How does a small binder grip a helical surface where oily side chains sit among acids, amides and a lysine? It has to cover the nonpolar patches without leaving polar groups stranded, cut off from water and lacking a partner. That is the problem posed by our target, a TetR-like C-terminal domain-containing protein from Bacillota, and our binder is a nanobody.

The target sequence: MQYIYNHKIINHFNEQNTNLDFYESLIESFEHMKQYQTFLKQACLMDGQNCLKEYIPKHCEEFDLKWHQQLYGEKLMPDALKFATIYHANASSAMTLSWILSDMKVPVEEMAKMITQMRGLGMDDLFQGSDCTTNPYKIDK

The starting nanobody: QVQLQESGGGLVQPGGSLRLSCAASGSDFSKYNFGWYRQPPGKQREWVATINTRGNTNYADSVKGRFAISRDNAKNTVYLQMNDLKPEDTAVYYCNAFRPFFGSWGQGTQVTVSS

Predicted structure:
């Protein structure tokens, strides 16, 4: 019984290792952004071409493509996973812009936790592979 | 914020080996993931290999077993060991650093495998 629980926990963390690496990297990036809080807020308020509002979503999408190559290599990406990637990149960008404009009041760890959890929840079925009977990441259980 | 410079390219015969280096300057080397990409003549840039902050690696199918990506956080350097080189490996090789919201590309180094 203890070995079975440890094996399931290890497999869960192996799948979540990519999420844990993402979470840790997101914390580091948000901490870095917080050091430039006043500059970033001013940049978010600027109008015109090449503003921060245009570049954050584009960068998030490019990051996600590279992150998926690290995770999945050249495995064929189903259309649903492609859509979910774009969805989460845009959602994360919007939440990040809102956070900057609100003077970064939400602590960095909470921002990173919420973005990582939402990404994991929205992609749970896509991580199951061939077995869809139980979602181990469901909050209600 | 991180600047990257590749080196180690050159002309090599089929079956030969090369080791590319990607020297990083600036802060936070250990916080970045790194990748190698290549652009063959007349083709789009394609992914070759990735190494994350914990040292876990992944490779394109065409290079598995022949190429090895590694990193040395003490030297702020990423490597691509390329063995059993083939003419189709001819390309400009680019180093990329990435993490959420931050990243950069190197300028590239030419690898030519003449048949």

Residues are numbered sequentially along each chain, with no antibody scheme. All structures and binding effects here come from computation rather than measurement. Each variant is built on and compared with the reference, the best design so far.

## Variant 1: T53P

Under T53P, the predicted interface becomes neither stronger nor weaker. Neither threonine nor proline holds a steady target contact at this CDR2 position, although the binder's Ile51 gains a backbone hydrogen bond to target Gln70. The loop apparently accepts the rigid ring, and the starting design remains the reference.

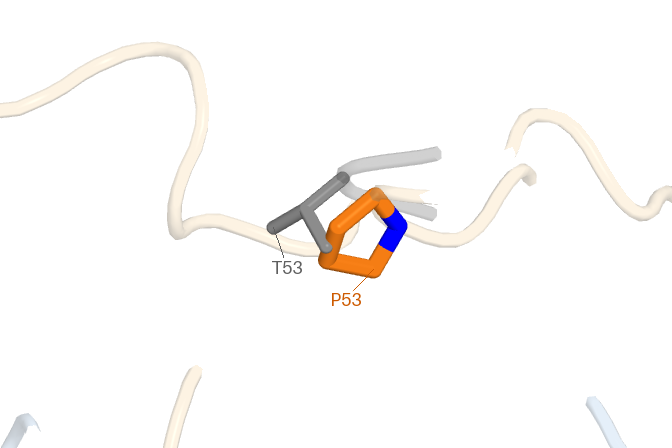
T53P, with no target residue near enough to draw; in close-ups, old side chains are gray, new ones orange and target residues blue. These views use one predicted model apiece and draw its polar contacts as dashes; the text follows the consensus of the predictions, so the two can differ.

## Variant 2: N33F

The N33F variant is predicted to perform better than the reference. In CDR1, Asn33 only grazes target Trp67, whereas phenylalanine packs against both Trp67 and Phe63. The binder's Phe98 gives up its own contact with Trp67, and its Asn96 gains a hydrogen bond to target Lys66. An aromatic ring probably covers this aromatic patch better than a small amide can. We carry N33F forward.

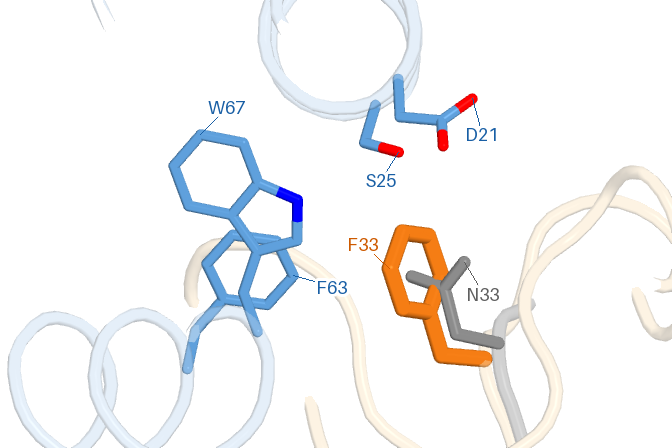
N33F with target Asp21, Ser25, Phe63 and Trp67.

## Variant 3: N56S+N96D+R99L

Relative to the reference, N56S+N96D+R99L seems to leave predicted complex formation unaffected. In CDR2, Ser56 hydrogen-bonds to target Gln70, which asparagine only brushed. In CDR3, Asp96 turns a hydrogen bond with target Lys66 into a salt bridge, and Leu99 packs on target Ser25 and Glu28, where arginine made glancing contacts. These apparent gains bring no net benefit, perhaps because exposed polar groups are already well served by water. We keep none of them.

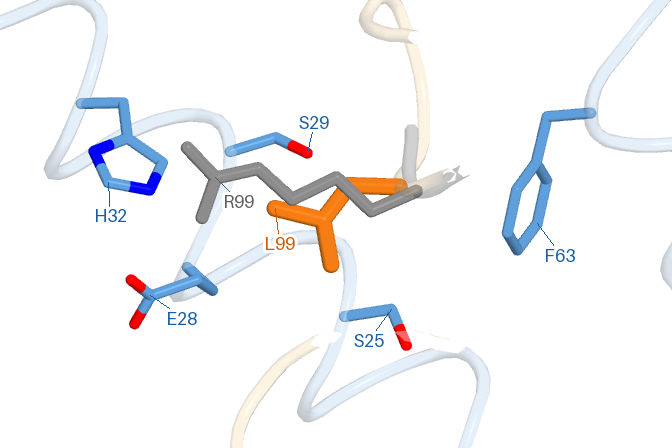
R99L with target Ser25, Glu28, Ser29, His32 and Phe63.

## Variant 4: N52S

For N52S, predicted affinity stays about level. The binder's Asn52, in CDR2, hydrogen-bonds to target Asp21 and packs on Gln70, while the shorter serine keeps only a light touch on Gln70. Those asparagine contacts therefore seem dispensable here. The reference stands.

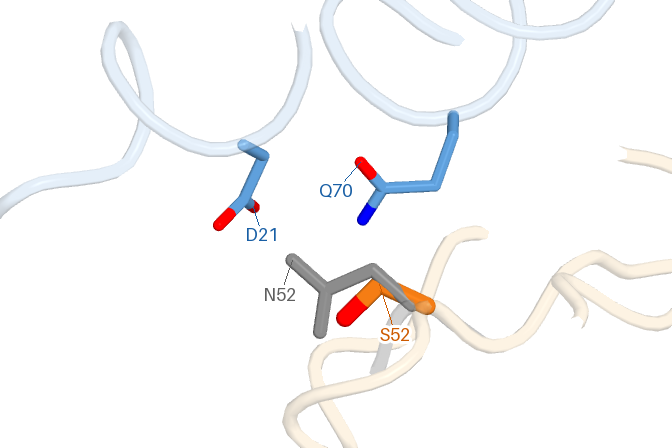
N52S with target Asp21 and Gln70.

## Variant 5: N96W

With the reference as baseline, N96W sharply lowers predicted affinity. The binder's Asn96 hydrogen-bonds to target Lys66, but with tryptophan there is no reliable pose to inspect. A plausible reading is that the bulky indole does not fit where a compact polar group meets the lysine. Asn96 stays.

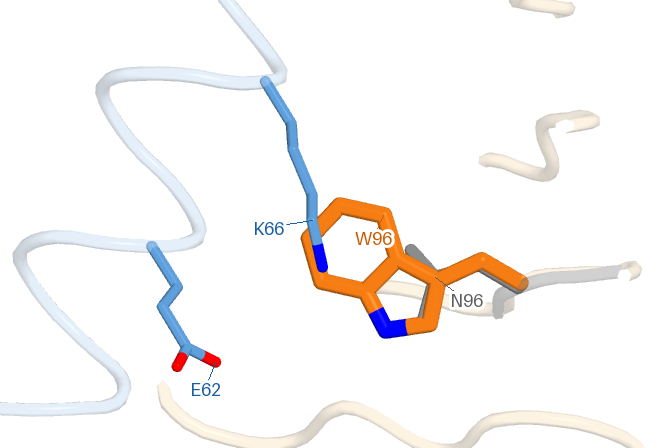
N96W laid onto the earlier design's pose, with target Glu62 and Lys66.

## Variant 6: F33N+R54P+F102Y

Under F33N+R54P+F102Y, the modelled interface becomes much weaker. Returning to Asn33 gives up the packing on target Phe63 and Trp67. In CDR2, Pro54 rests on target Asp21 but cannot replace arginine's salt bridges to Asp21 and Glu24. In CDR3, Tyr102 gains a hydrogen bond to target His32 and loses contact with Met33. The binder's Asn96 also lets go of target Lys66.

Undoing N33F probably accounts for some of the loss, but the other shares cannot be separated. We discard the set.

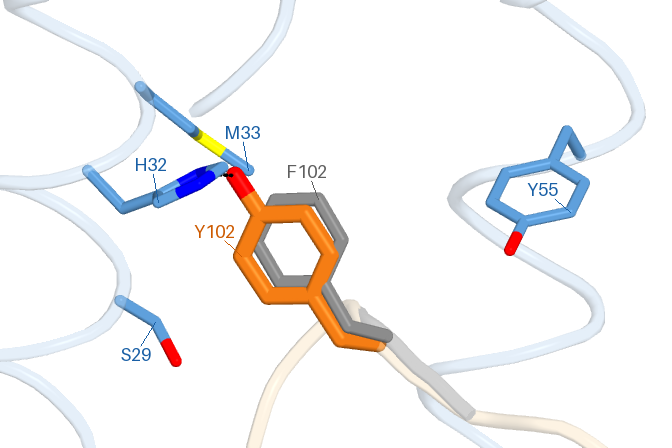
F102Y with target Ser29, His32, Met33 and Tyr55.

## Variant 7: N52S+T53P+G103S

Against the target, N52S+T53P+G103S is predicted to outperform the reference. Ser52 keeps the hydrogen bond to target Asp21, Pro53 packs on that same residue, and the binder's Arg54 exchanges its salt bridge to Asp21 for a backbone hydrogen bond. In CDR3, Ser103 hydrogen-bonds to target Lys66, where glycine only skimmed Tyr55 and His59. Around target Glu28, the binder's Lys31 loses a salt bridge and its Asp28 moves close despite the like charge.

N52S and T53P each made little difference alone, so the gain may come from Ser103, from the pair shaping CDR2 together, or from both. All three replacements enter the reference.

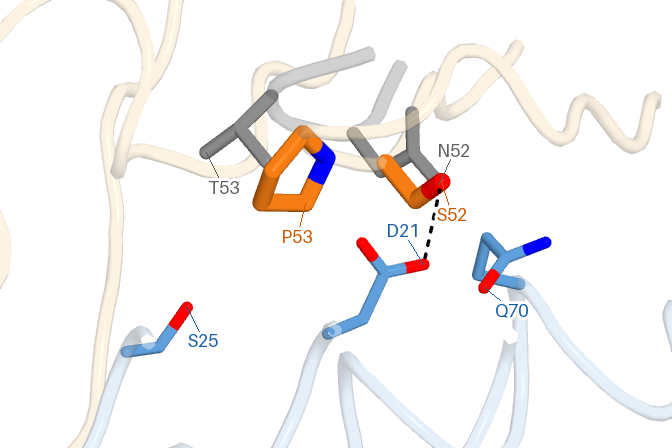
N52S and T53P with target Asp21, Ser25 and Gln70.

## Variant 8: N96T

Compared with this new reference, N96T seems to disfavor complex formation in the model. Threonine retains the hydrogen bond to target Lys66, so that bond alone is not enough. Elsewhere, the binder's Asp28 and Arg99 stop packing on target Glu28, while its Ser103 gains a bond to target Glu62. Branching close to the backbone may shift CDR3, though the contacts do not settle the cause. We keep asparagine.

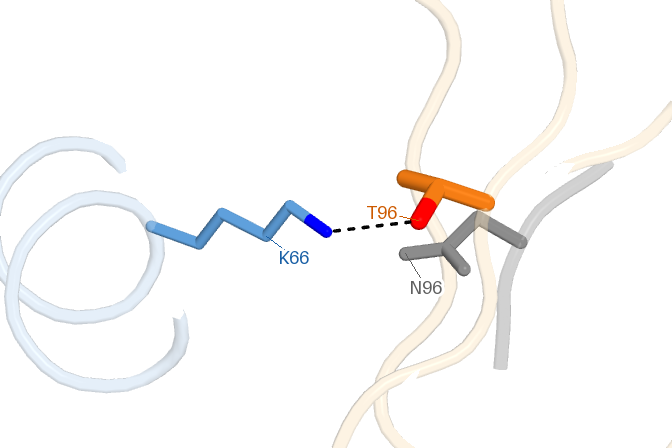
N96T with target Lys66.

## Variant 9: N58S+F98S+P100Y

For N58S+F98S+P100Y, predicted affinity falls steeply, and no dependable pose emerges. In the reference, CDR2's Asn58 hydrogen-bonds to the backbone of target Gln70. In CDR3, Phe98 packs on target Phe63 and Lys66, and Pro100 nestles against target Ser25, Leu26 and Phe63. The serines could leave gaps and the tyrosine could crowd its site, but we cannot apportion the loss. None is kept.

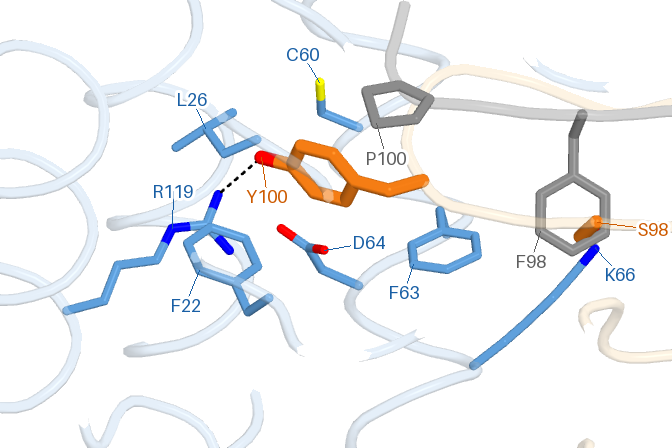
P100Y and F98S with target residues including Phe22, Leu26, Phe63 and Lys66.

## Variant 10: P53T+F101G+S103D

Taking the reference as baseline, P53T+F101G+S103D greatly lowers predicted affinity, and the pose is too uncertain to read. The replacements remove Pro53 from target Asp21 and put an acid where Ser103 met target Lys66. They also strip CDR3 of the Phe101 ring, which sits among target Phe30, Met33, Ile56, Cys60 and Thr96. Emptying that largely hydrophobic pocket is the likeliest cause, though it is not tested alone. The reference holds.

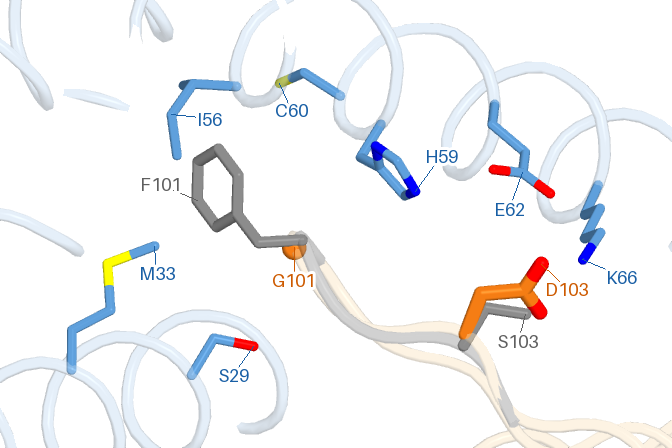
F101G and S103D laid onto the earlier design's pose, with target residues including Met33, Ile56, Cys60 and Lys66.

## Variant 11: D28S+F33W+N58Y

Under D28S+F33W+N58Y, the interface is expected to become far weaker. Ser28 trades a like-charge encounter with target Glu28 for a hydrogen bond, and Trp33 extends phenylalanine's packing to target Phe22 and Ser25. Tyr58 reaches target Leu71 but loses the hydrogen bond to the Gln70 backbone. Meanwhile, the binder's framework Trp47 leaves target Gln69, Gly73 and Glu74 for Gln70.

The larger rings may push the nanobody out of register, so that added contact does not mean a better fit. We leave all three behind.

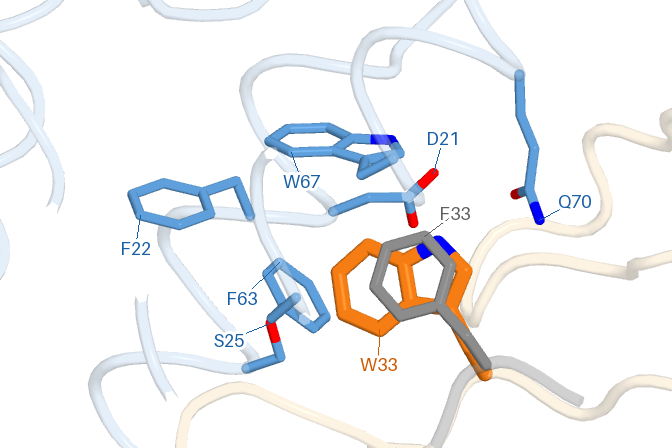
F33W with target Asp21, Phe22, Ser25, Phe63, Trp67 and Gln70.

## Variant 12: F98L

The F98L variant performs far worse than the reference in the prediction. Leucine still packs on target Phe63 and Lys66, yet the binder's Asn96 loses its bond to Lys66, and its Asp28 and Arg99 stop packing on target Glu28. The flat ring probably supplies a fit, and support for nearby residues, that hydrophobicity alone cannot. Phe98 stays.

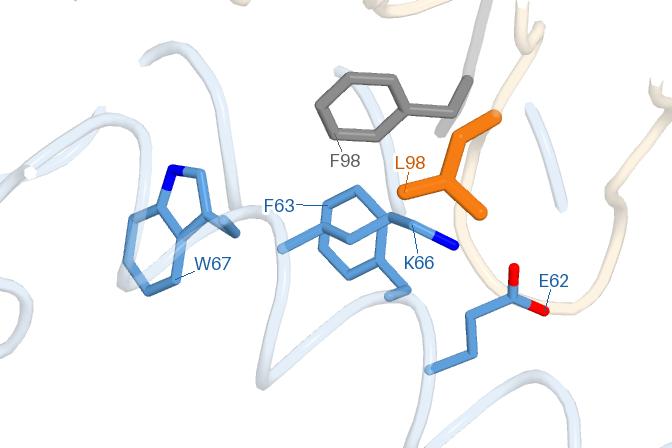
F98L with target Glu62, Phe63, Lys66 and Trp67.

## Variant 13: N56S+P100R+F102M

Relative to the reference, N56S+P100R+F102M appears to strongly disfavor complex formation, with no trustworthy pose predicted. Previously, the binder's Asn56 made a backbone hydrogen bond to target Gln70, Pro100 lay against target Leu26 and Phe63, and Phe102 covered target Ser29 and His32. N56S appeared earlier in a neutral combination, so suspicion falls on CDR3, especially on a long, charged arginine in a nonpolar site. That remains an inference, and we drop the set.

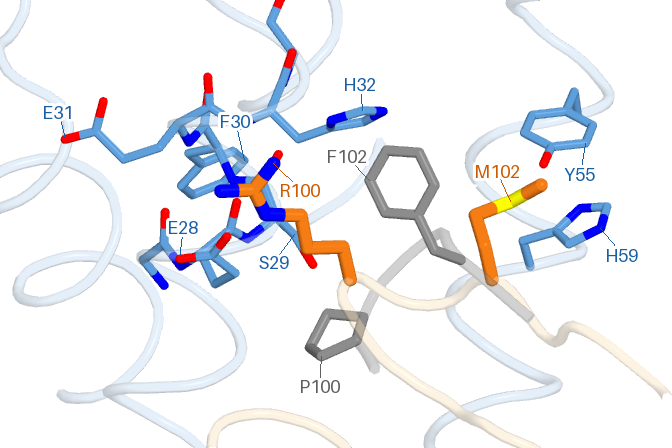
P100R and F102M laid onto the earlier design's pose, with target residues including Ser29, Phe30, His32 and Met33.

## Variant 14: T57S

For T57S, predicted affinity is essentially flat. Both side chains at this CDR2 position only brush target Gln70, so the lost methyl group probably had little to do at the interface. We retain threonine.

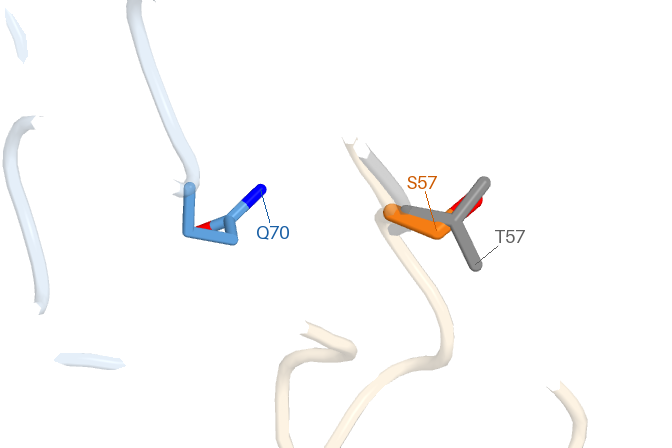
T57S with target Gln70.

## Variant 15: P100V

Against the same reference, P100V keeps predicted affinity near baseline. Valine preserves proline's packing on target Ser25, Leu26 and Phe63 and its backbone hydrogen bond to Ser29. It adds contact with target Phe22 and a backbone bond to Ser25, without evident benefit. The site seems to accept a compact nonpolar residue, with or without a ring. Pro100 remains.

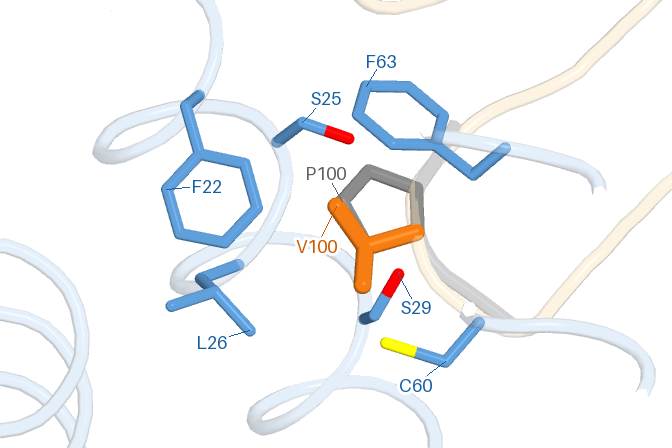
P100V with target Phe22, Ser25, Leu26, Ser29, Cys60 and Phe63.

## Variant 16: N58R

Under N58R, the computed interface becomes weaker. Arginine packs on target Gln70 and Leu71 but loses asparagine's hydrogen bond to the Gln70 backbone, and the binder's Trp47 slips off target Gln69. The binder's Lys31 regains a salt bridge to target Glu28, apparently without compensating. As with Tyr58, a larger residue breaks a bond that the short amide seems well placed to make. We keep Asn58.

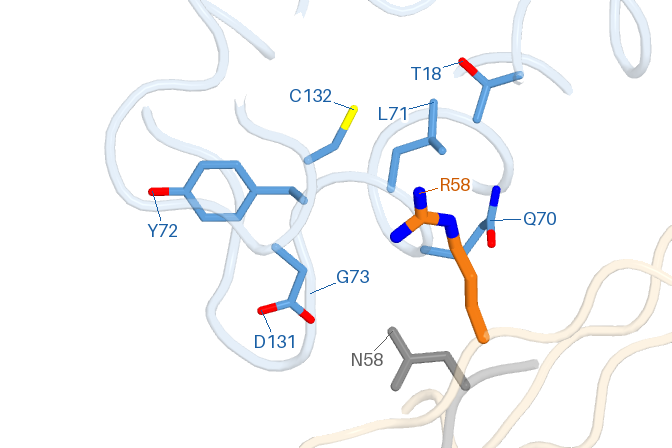
N58R with target residues including Gln70, Leu71, Tyr72 and Gly73.

## Variant 17: F102A

The F102A variant is predicted to fare worse than the reference. The binder's Phe102 packs on target Ser29 and His32, whereas alanine holds no lasting contact. A methyl group is presumably too short to cover that stretch of helix, so phenylalanine stays.

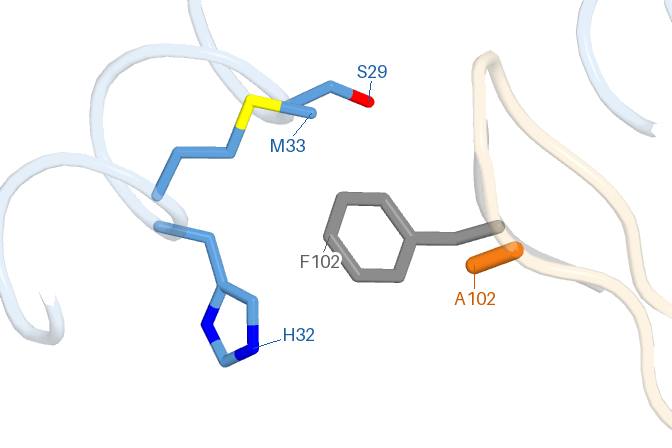
F102A with target Ser29, His32 and Met33.

## What the target asks of a binder

The best design overall is variant 7, which carries N33F+N52S+T53P+G103S. It is predicted to bind far better than the starting nanobody, with a confidently modelled interface.

Its sequence: QVQLQESGGGLVQPGGSLRLSCAASGSDFSKYFFGWYRQPPGKQREWVATISPRGNTNYADSVKGRFAISRDNAKNTVYLQMNDLKPEDTAVYYCNAFRPFFSSWGQGTQVTVSS

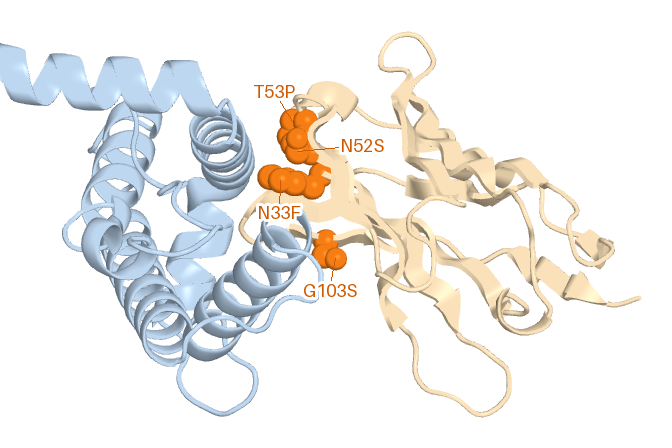
The whole final complex, with the target pale blue, the binder pale orange and the side chains that differ from the start as orange spheres.

The predictions favor an aromatic core: binder Phe33 against target Phe63 and Trp67, Phe98 against target Phe63 and Lys66, and Phe102 over target Ser29 and His32. Binder Phe101 fills the pocket around target Phe30, Met33 and Ile56, although its importance is inferred from its contacts and a combined variant. Beside it, position 100 suits a compact nonpolar residue, proline or valine.

Around that core, they favor small polar side chains. The binder's Asn96 and Ser103 meet target Lys66, and its Asn58 holds the backbone of target Gln70. Binder Ser52 and Pro53, adopted together with Ser103, settle on target Asp21, while Arg54 pairs with target Glu24.

They argue against shrinking the binder's aromatics at 98 and 102, placing tryptophan or threonine at 96, or lengthening residue 58. Extra contacts alone are a poor guide here: the models favor side chains that fit the nonpolar surface closely and leave the neighboring hydrogen bonds in place.